The target is the ribonuclease VapC from Cyanophyceae.

Target sequence: MKYLLDTNVCIKYLNEDLIIRRKLENTDLEDIAVCSVVKLELFYGAMRSDNPDQVWEKVKQFLEVFISLPLDDISALNAGKIRAQLANLGTPIGYNDLLIASIALSHDLILVTHNTKEFARVEGLKIEDWEIEAHIPHKRRIKK

Starting minibinder sequence: QSSSLSLAELIKLAIRLRRRLFATGDPEEKRRIRRRLRRVWRRIIRRGAGEDDEEEEEEEEEEEQ

Here is the predicted structure of the unmutated complex.
Amino acid sequence: MKYLLDTNVCIKYLNEDLIIRRKLENTDLEDIAVCSVVKLELFYGAMRSDNPDQVWEKVKQFLEVFISLPLDDISALNAGKIRAQLANLGTPIGYNDLLIASIALSHDLILVTHNTKEFARVEGLKIEDWEIEAHIPHKRRIKK
Amino acid sequence: QSSSLSLAELIKLAIRLRRRLFATGDPEEKRRIRRRLRRVWRRIIRRGAGEDDEEEEEEEEEEEQ
Repeated sequence: MKYLLDTNVCIKYLNEDLIIRRKLENTDLEDIAVCSVVKLELFYGAMRSDNPDQVWEKVKQFLEVFISLPLDDISALNAGKIRAQLANLGTPIGYNDLLIASIALSHDLILVTHNTKEFARVEGLKIEDWEIEAHIPHKRRIKK
Repeated sequence: QSSSLSLAELIKLAIRLRRRLFATGDPEEKRRIRRRLRRVWRRIIRRGAGEDDEEEEEEEEEEEQ
């Protein structure tokens, strides 16, 4: 188990982003985790959608395949420590992002996120951005 | 084209394979399960995107035999 996915990575997969889909295909499933906070955000988004029942089922099927990490007591202690450190620096992080970061730290996982600047403020957190690591060849692509 | 596993069946299979992968101490069994899990995972991703599953399933069945 190596990677914890953030919510936006999961949303991009569910919206059939080609870069994220290929990165997931080439990553061993047993190395990928999600957490309770990501589930909270995805199911909230499903209930806010134009088609709640359909989106809820799509989200549920996607999430069932991964190892799922709870916000447990160790993660809560890490979240409290991180929150205090960032508050003392005057650079707070969003509450859900704080909890996701604490879970990743508790399990020594690499957080997969495109929000690298916000999460980089968390001391000791390993981060990968799969949207950047899906390299663009020397030739540029023309969208249209 | 109903001979393929459903998305729900693929997910159940992936969960079972992952549990065996973590339970086994045998390096040879781990490699075999990991290979099979990669194929099942690839099929799950492709079925979720609405791609044609028939060719992938037939290819996997041939390799398994």

All structures here, and all judgments that binding goes up, goes down or holds steady, are computed rather than measured.

The first variant carries A14→S and R18→E, both in the binder's helix 1. Computed binding drops sharply. In the starting design, R18 hydrogen-bonds to the backbone of target V65 and rests against target I67, while A14 just grazes target L29 and V65. The variant cannot be placed reliably on the target. Glutamate cannot donate arginine's hydrogen bond, a plausible cause, although the serine may contribute.

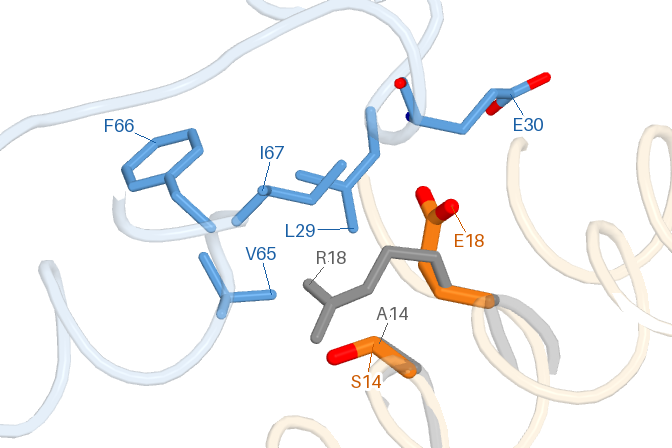
R18→E and A14→S laid onto the earlier pose, with old side chains in gray, new ones in orange, and target L29, E30, V65, F66 and I67 in blue. Throughout, dashed lines are the polar contacts of just the one model drawn; the text follows the consensus of the predictions, so the two can differ.

A14→V is paired with W41→I in helix 2, and computed binding falls far below that of the start. W41 lies against target L24, L29, V65 and F66 and hydrogen-bonds to the target backbone at L24 and T27. No dependable binding mode emerges for the variant. Isoleucine lacks both the broad ring and its NH donor, so it probably cannot fill this hydrophobic site.

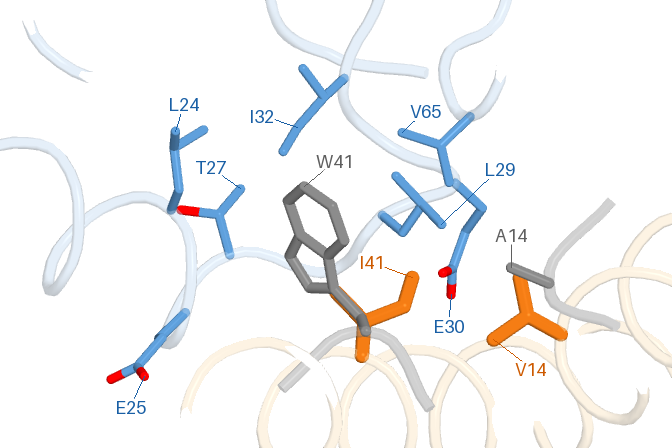
W41→I and A14→V overlaid on the earlier pose, near target L24, T27, L29 and V65.

With I11→V in helix 1 and I45→M in helix 2, computed binding goes down. Binder position 11 keeps target V65 but trades Q61 for E64. M45 meets the same target residues as the isoleucine (Y13, R21, L24 and E25), and the binder shifts on the surface. Either the shorter valine or the more flexible methionine could fit less snugly.

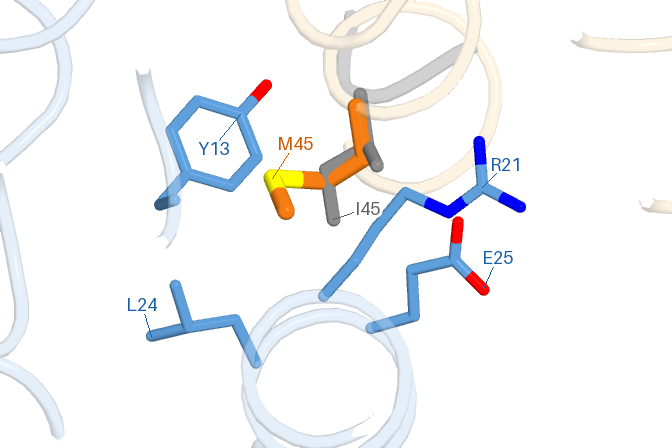
I45→M beside target Y13, R21, L24 and E25.

The helix 1 mutations I15→Y and R18→M lower computed binding by a wide margin. I15 only brushes target E64, whereas R18 supplies the hydrogen bond to target V65, which a methionine side chain cannot make. The variant's position is uncertain, so that loss and crowding by the tyrosine both remain possible causes.

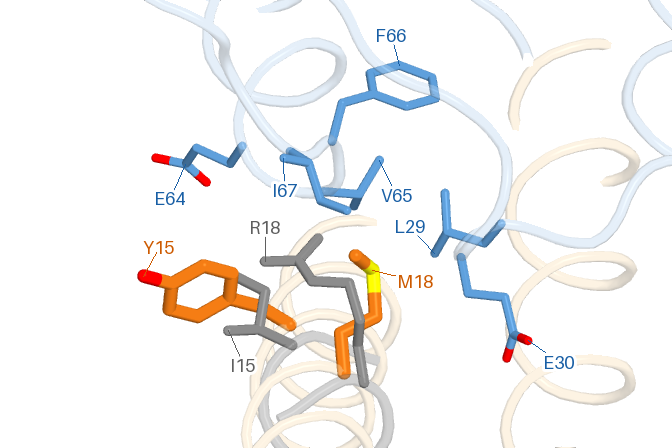
R18→M and I15→Y with target E30, E64, V65 and I67.

Still on the starting design, helix 2 receives R42→K and I45→L. Computed binding goes up. K42 gives up the arginine's contact with target E25 and finds no lasting partner. L45 keeps target Y13, L24 and E25, loses target R21, and adds a hydrogen bond from its own backbone to Y13. Leucine may seat the helix better, though its effect is not separated from the lysine's. This variant becomes the best design so far.

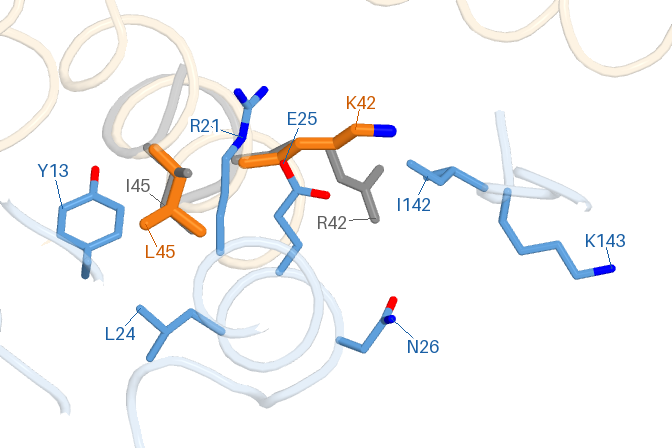
I45→L and R42→K near target Y13, R21, L24 and E25.

I15→Y and R18→M are now applied to this new background, where computed binding goes down steeply. Here R18 lies against target E30 as well as I67 and still bonds to the V65 backbone, while I15 skims target E64 and V65. The variant again has no trustworthy placement, so the changes in helix 2 do not rescue this pair.

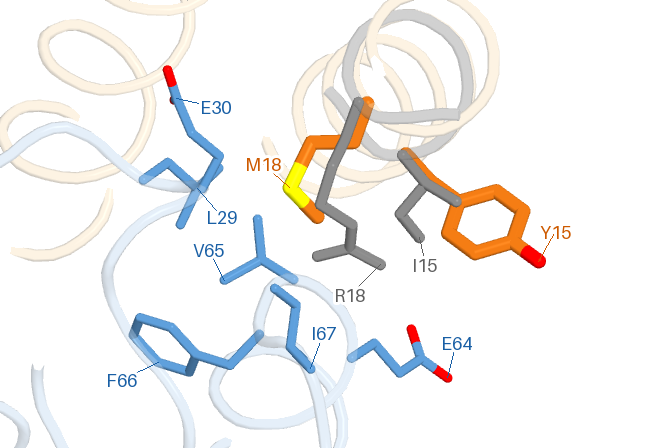
R18→M and I15→Y alongside target L29, E30, E64, V65, F66 and I67.

Combining W41→Y with E51→R, in the loop after helix 2, brings a large fall in computed binding. Before the change, W41 occupies its hydrophobic site and E51 forms a salt bridge with target R21; afterward the complex is too uncertain to read. Tyrosine is aromatic but may not reproduce tryptophan's reach and hydrogen bonding, and an arginine at 51 could repel target R21.

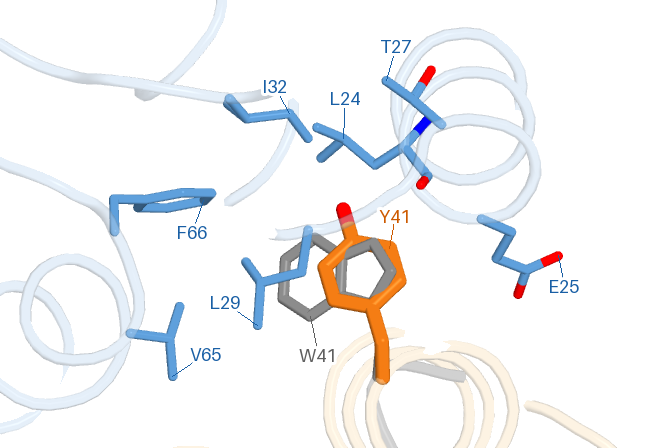
W41→Y laid onto the earlier pose, among target L24, T27, L29, V65 and F66.

A variant with A14→I and I15→E has much lower computed binding than the best design so far. I14 turns a glancing contact with target L29 into real packing, while E15 holds on to nothing. Elsewhere, binder L7, I11 and W41 gain target Q61, E64 and I32, respectively, but binder L21 and F22 lose target E30, and F22 also loses I67. Added bulk at 14 may lever that end of helix 1 away.

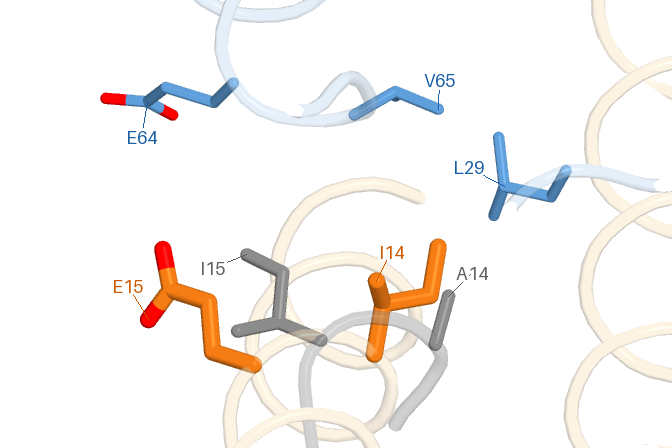
A14→I and I15→E facing target L29, E64 and V65.

I44→Q in helix 2 and E63→D in the binder's tail take computed binding down. I44 lightly touches target Y13 and V65, and Q44 does the same while also grazing Q61. Binder position 63 has no stable contact either way, and binder I11 and I15 actually gain some packing. The contacts do not explain the decline.

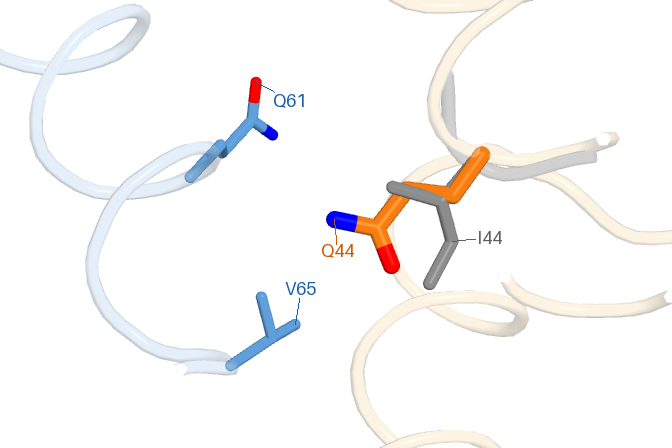
I44→Q next to target Q61 and V65.

R34→Y and L45→E change both ends of helix 2, and computed binding drops heavily. R34 forms a salt bridge with target E30, which tyrosine cannot replace. L45 sits against target Y13, L24 and E25, where a glutamate would put negative charge beside nonpolar side chains and another acid. Either could be costly, but the variant gives no reliable structure to check.

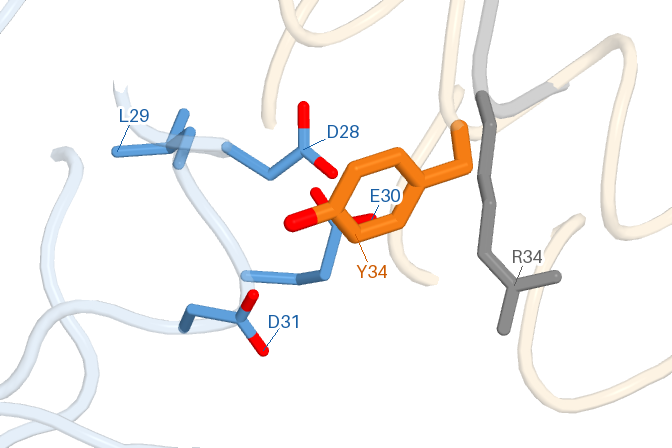
R34→Y overlaid on the earlier pose, with target D28, L29, E30 and D31.

K42→R and G48→I, both in helix 2, raise computed binding. The restored R42 again leans on target E25. G48 scarcely reaches target Y13, whereas I48 packs against Y13, K58 and F62. Binder L7 and I11 also pick up target Q61 and E64, respectively. Filling the space beside two aromatic rings is a likely benefit, though the arginine may share the credit. Both mutations are carried forward.

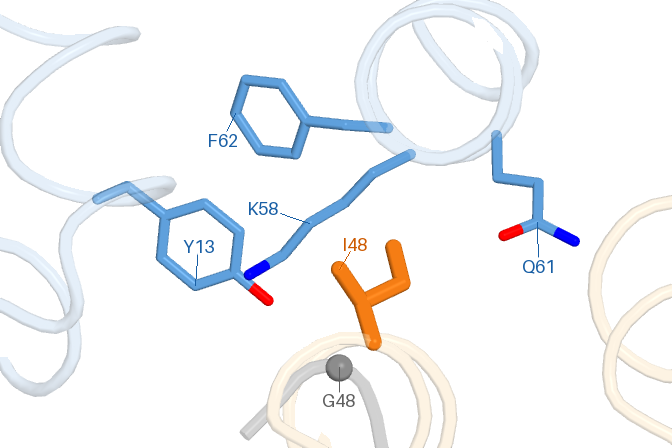
G48→I with target Y13, K58, Q61 and F62.

Next come A49→L at the end of helix 2 and E51→L in the adjoining loop. Computed binding goes up. A49 has only faint contact with target Y13, E16 and R21, while L49 settles against Y13, L14 and E16. L51 replaces the salt bridge to target R21 with packing against the same residue. Together the leucines appear to extend the nonpolar cover around Y13, and this variant is now the best design so far.

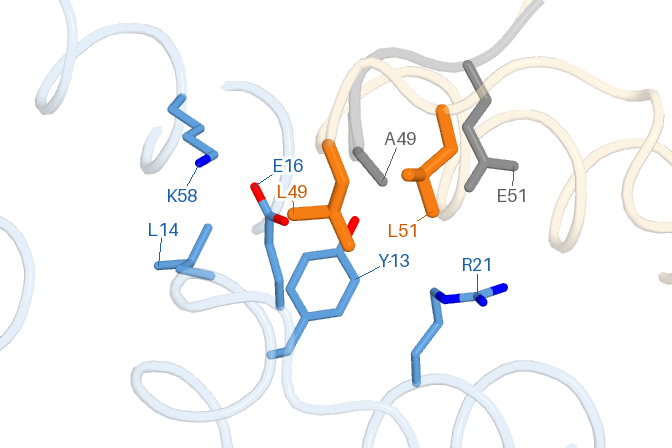
A49→L and E51→L near target Y13, L14, E16, R21 and K58.

When the binder takes L21→R in helix 1 and L51→Y, computed binding declines. The new arginine keeps the packing against target E30 and forms salt bridges with D28 and E30. Y51 stays on target R21 and adds a hydrogen bond to E16. However, binder R34 switches from target E30 to D28, and binder F22 loses target E30 and I67. The added polar contacts, probably exposed to water, seem not to repay what they displace.

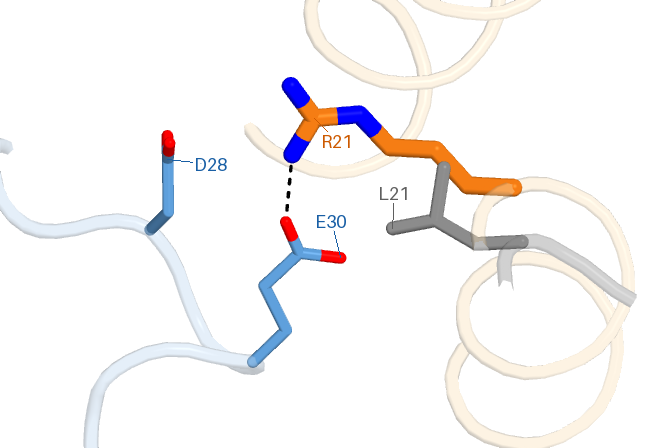
Binder L21→R beside target D28 and E30.

W41→L together with L45→D sends computed binding far down. The variant has no well-defined position on the target. Leucine cannot make W41's hydrogen bonds to target L24 and T27 and offers less surface, while aspartate would replace L45's nonpolar packing with a charge near target E25. Both plausibly do harm.

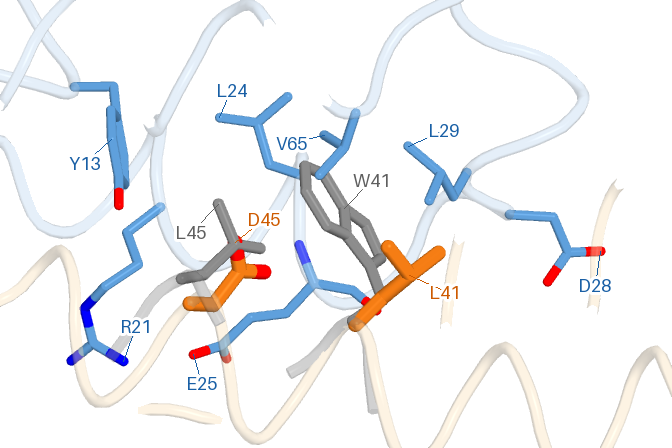
W41→L and L45→D laid onto the earlier pose, with target Y13, L24, E25, L29 and V65.

E54→S and E62→A, in the binder's acidic tail, leave computed binding about the same. Neither position has a persistent target contact before or after, which suggests these charges matter little to the interface. The mutations are not kept.

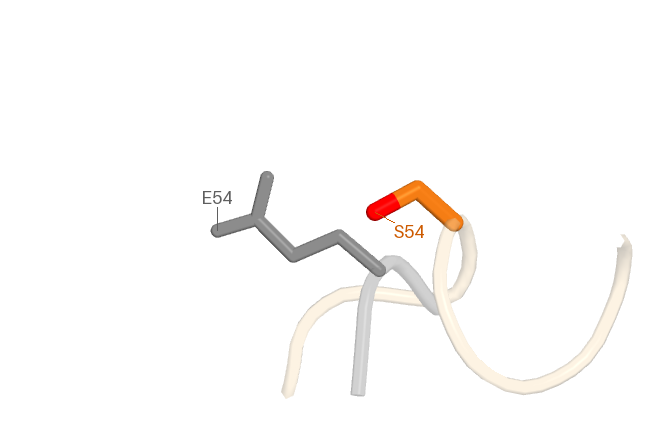
Binder E54→S, with no target residue close enough to draw.

Another tail variant carries D53→T and E58→A. Computed binding holds roughly steady. Old and new side chains alike make no lasting contact with the target, and the best design so far is retained.

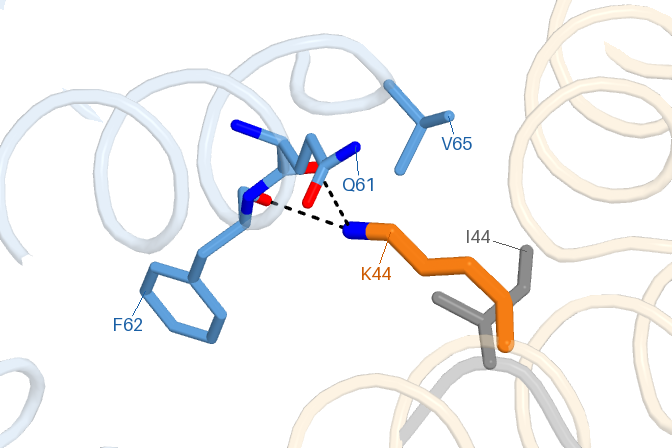
Binder D53→T and E58→A, with the old binder laid onto the new pose and no target residue within drawing range.

With F22→L in helix 1 and I44→K in helix 2, computed binding goes down greatly. F22 covers target E30 and I67, and I44 sits at the fringe of target Y13 and V65. The variant's arrangement is unresolved. Leucine may be too small to stand in for the ring, and lysine may bring charge too close to a hydrophobic patch.

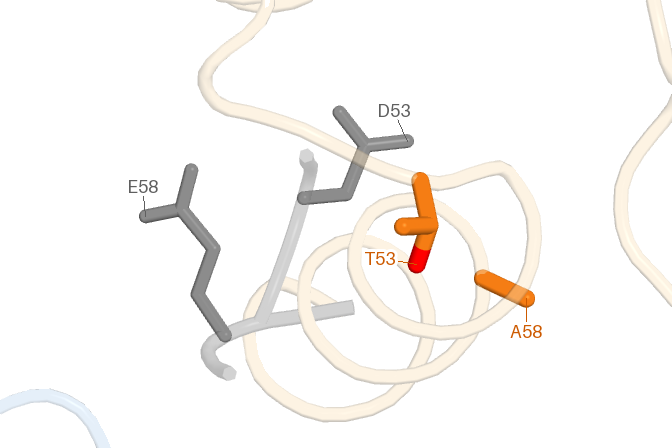
I44→K near target Q61, F62 and V65.

The binder mutations L21→H and W41→I produce a steep loss of computed binding. L21 rests on target E30, and W41 has its packing and backbone hydrogen bonds, but no credible complex is predicted once they are replaced. Every variant lacking W41 fares this way, which points to the tryptophan, although each also carries a second mutation.

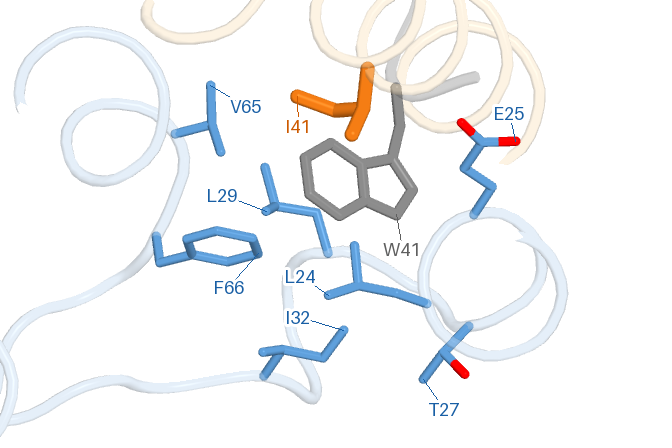
W41→I among target L24, T27, L29, I32, V65 and F66.

The best design overall carries I45→L, G48→I, A49→L and E51→L, with position 42 back at its original arginine. Its computed binding is far above that of the start, and its interface is predicted with confidence.

Final sequence: QSSSLSLAELIKLAIRLRRRLFATGDPEEKRRIRRRLRRVWRRILRRILGLDDEEEEEEEEEEEQ

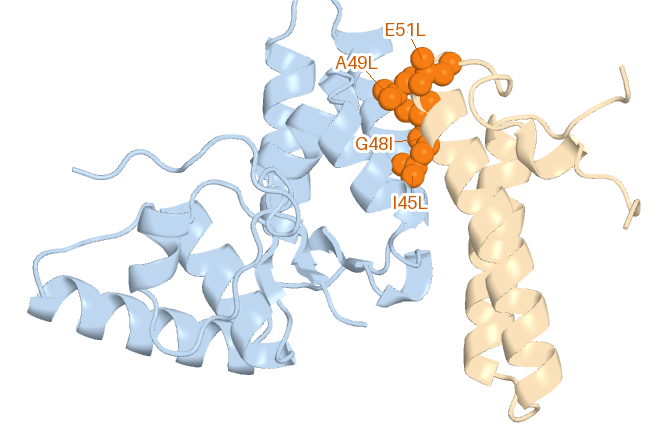
The whole final complex, with the target in pale blue, the binder in pale orange, and side chains that differ from the start as orange spheres.

The predictions favor a binder built around a tryptophan at 41, lying on target L24, L29, V65 and F66 and hydrogen-bonding to the target backbone. Next to it, they favor branched nonpolar side chains: binder L45, I48 and L49 around target Y13, and L51 against target R21. Arginines suit the acidic rim, with binder R34 and R38 pairing with target E30 and D28, and R42 resting on E25. On helix 1, the favored set is R18 to bond with the target V65 backbone, L21 and F22 to cover the target's E30 and I67 patch, and L7 and I11 for nonpolar contact near target Q61.

Because the mutations come in pairs, these individual preferences are inferences. The predictions argue against replacing binder W41 or R18, putting an acid at 45 or a polar side chain at 44, and adding bulk at 14 or charge at 21 at the expense of F22's packing. Binder tail positions 53, 54, 58 and 62 accept the substitutions tried with little change in computed binding.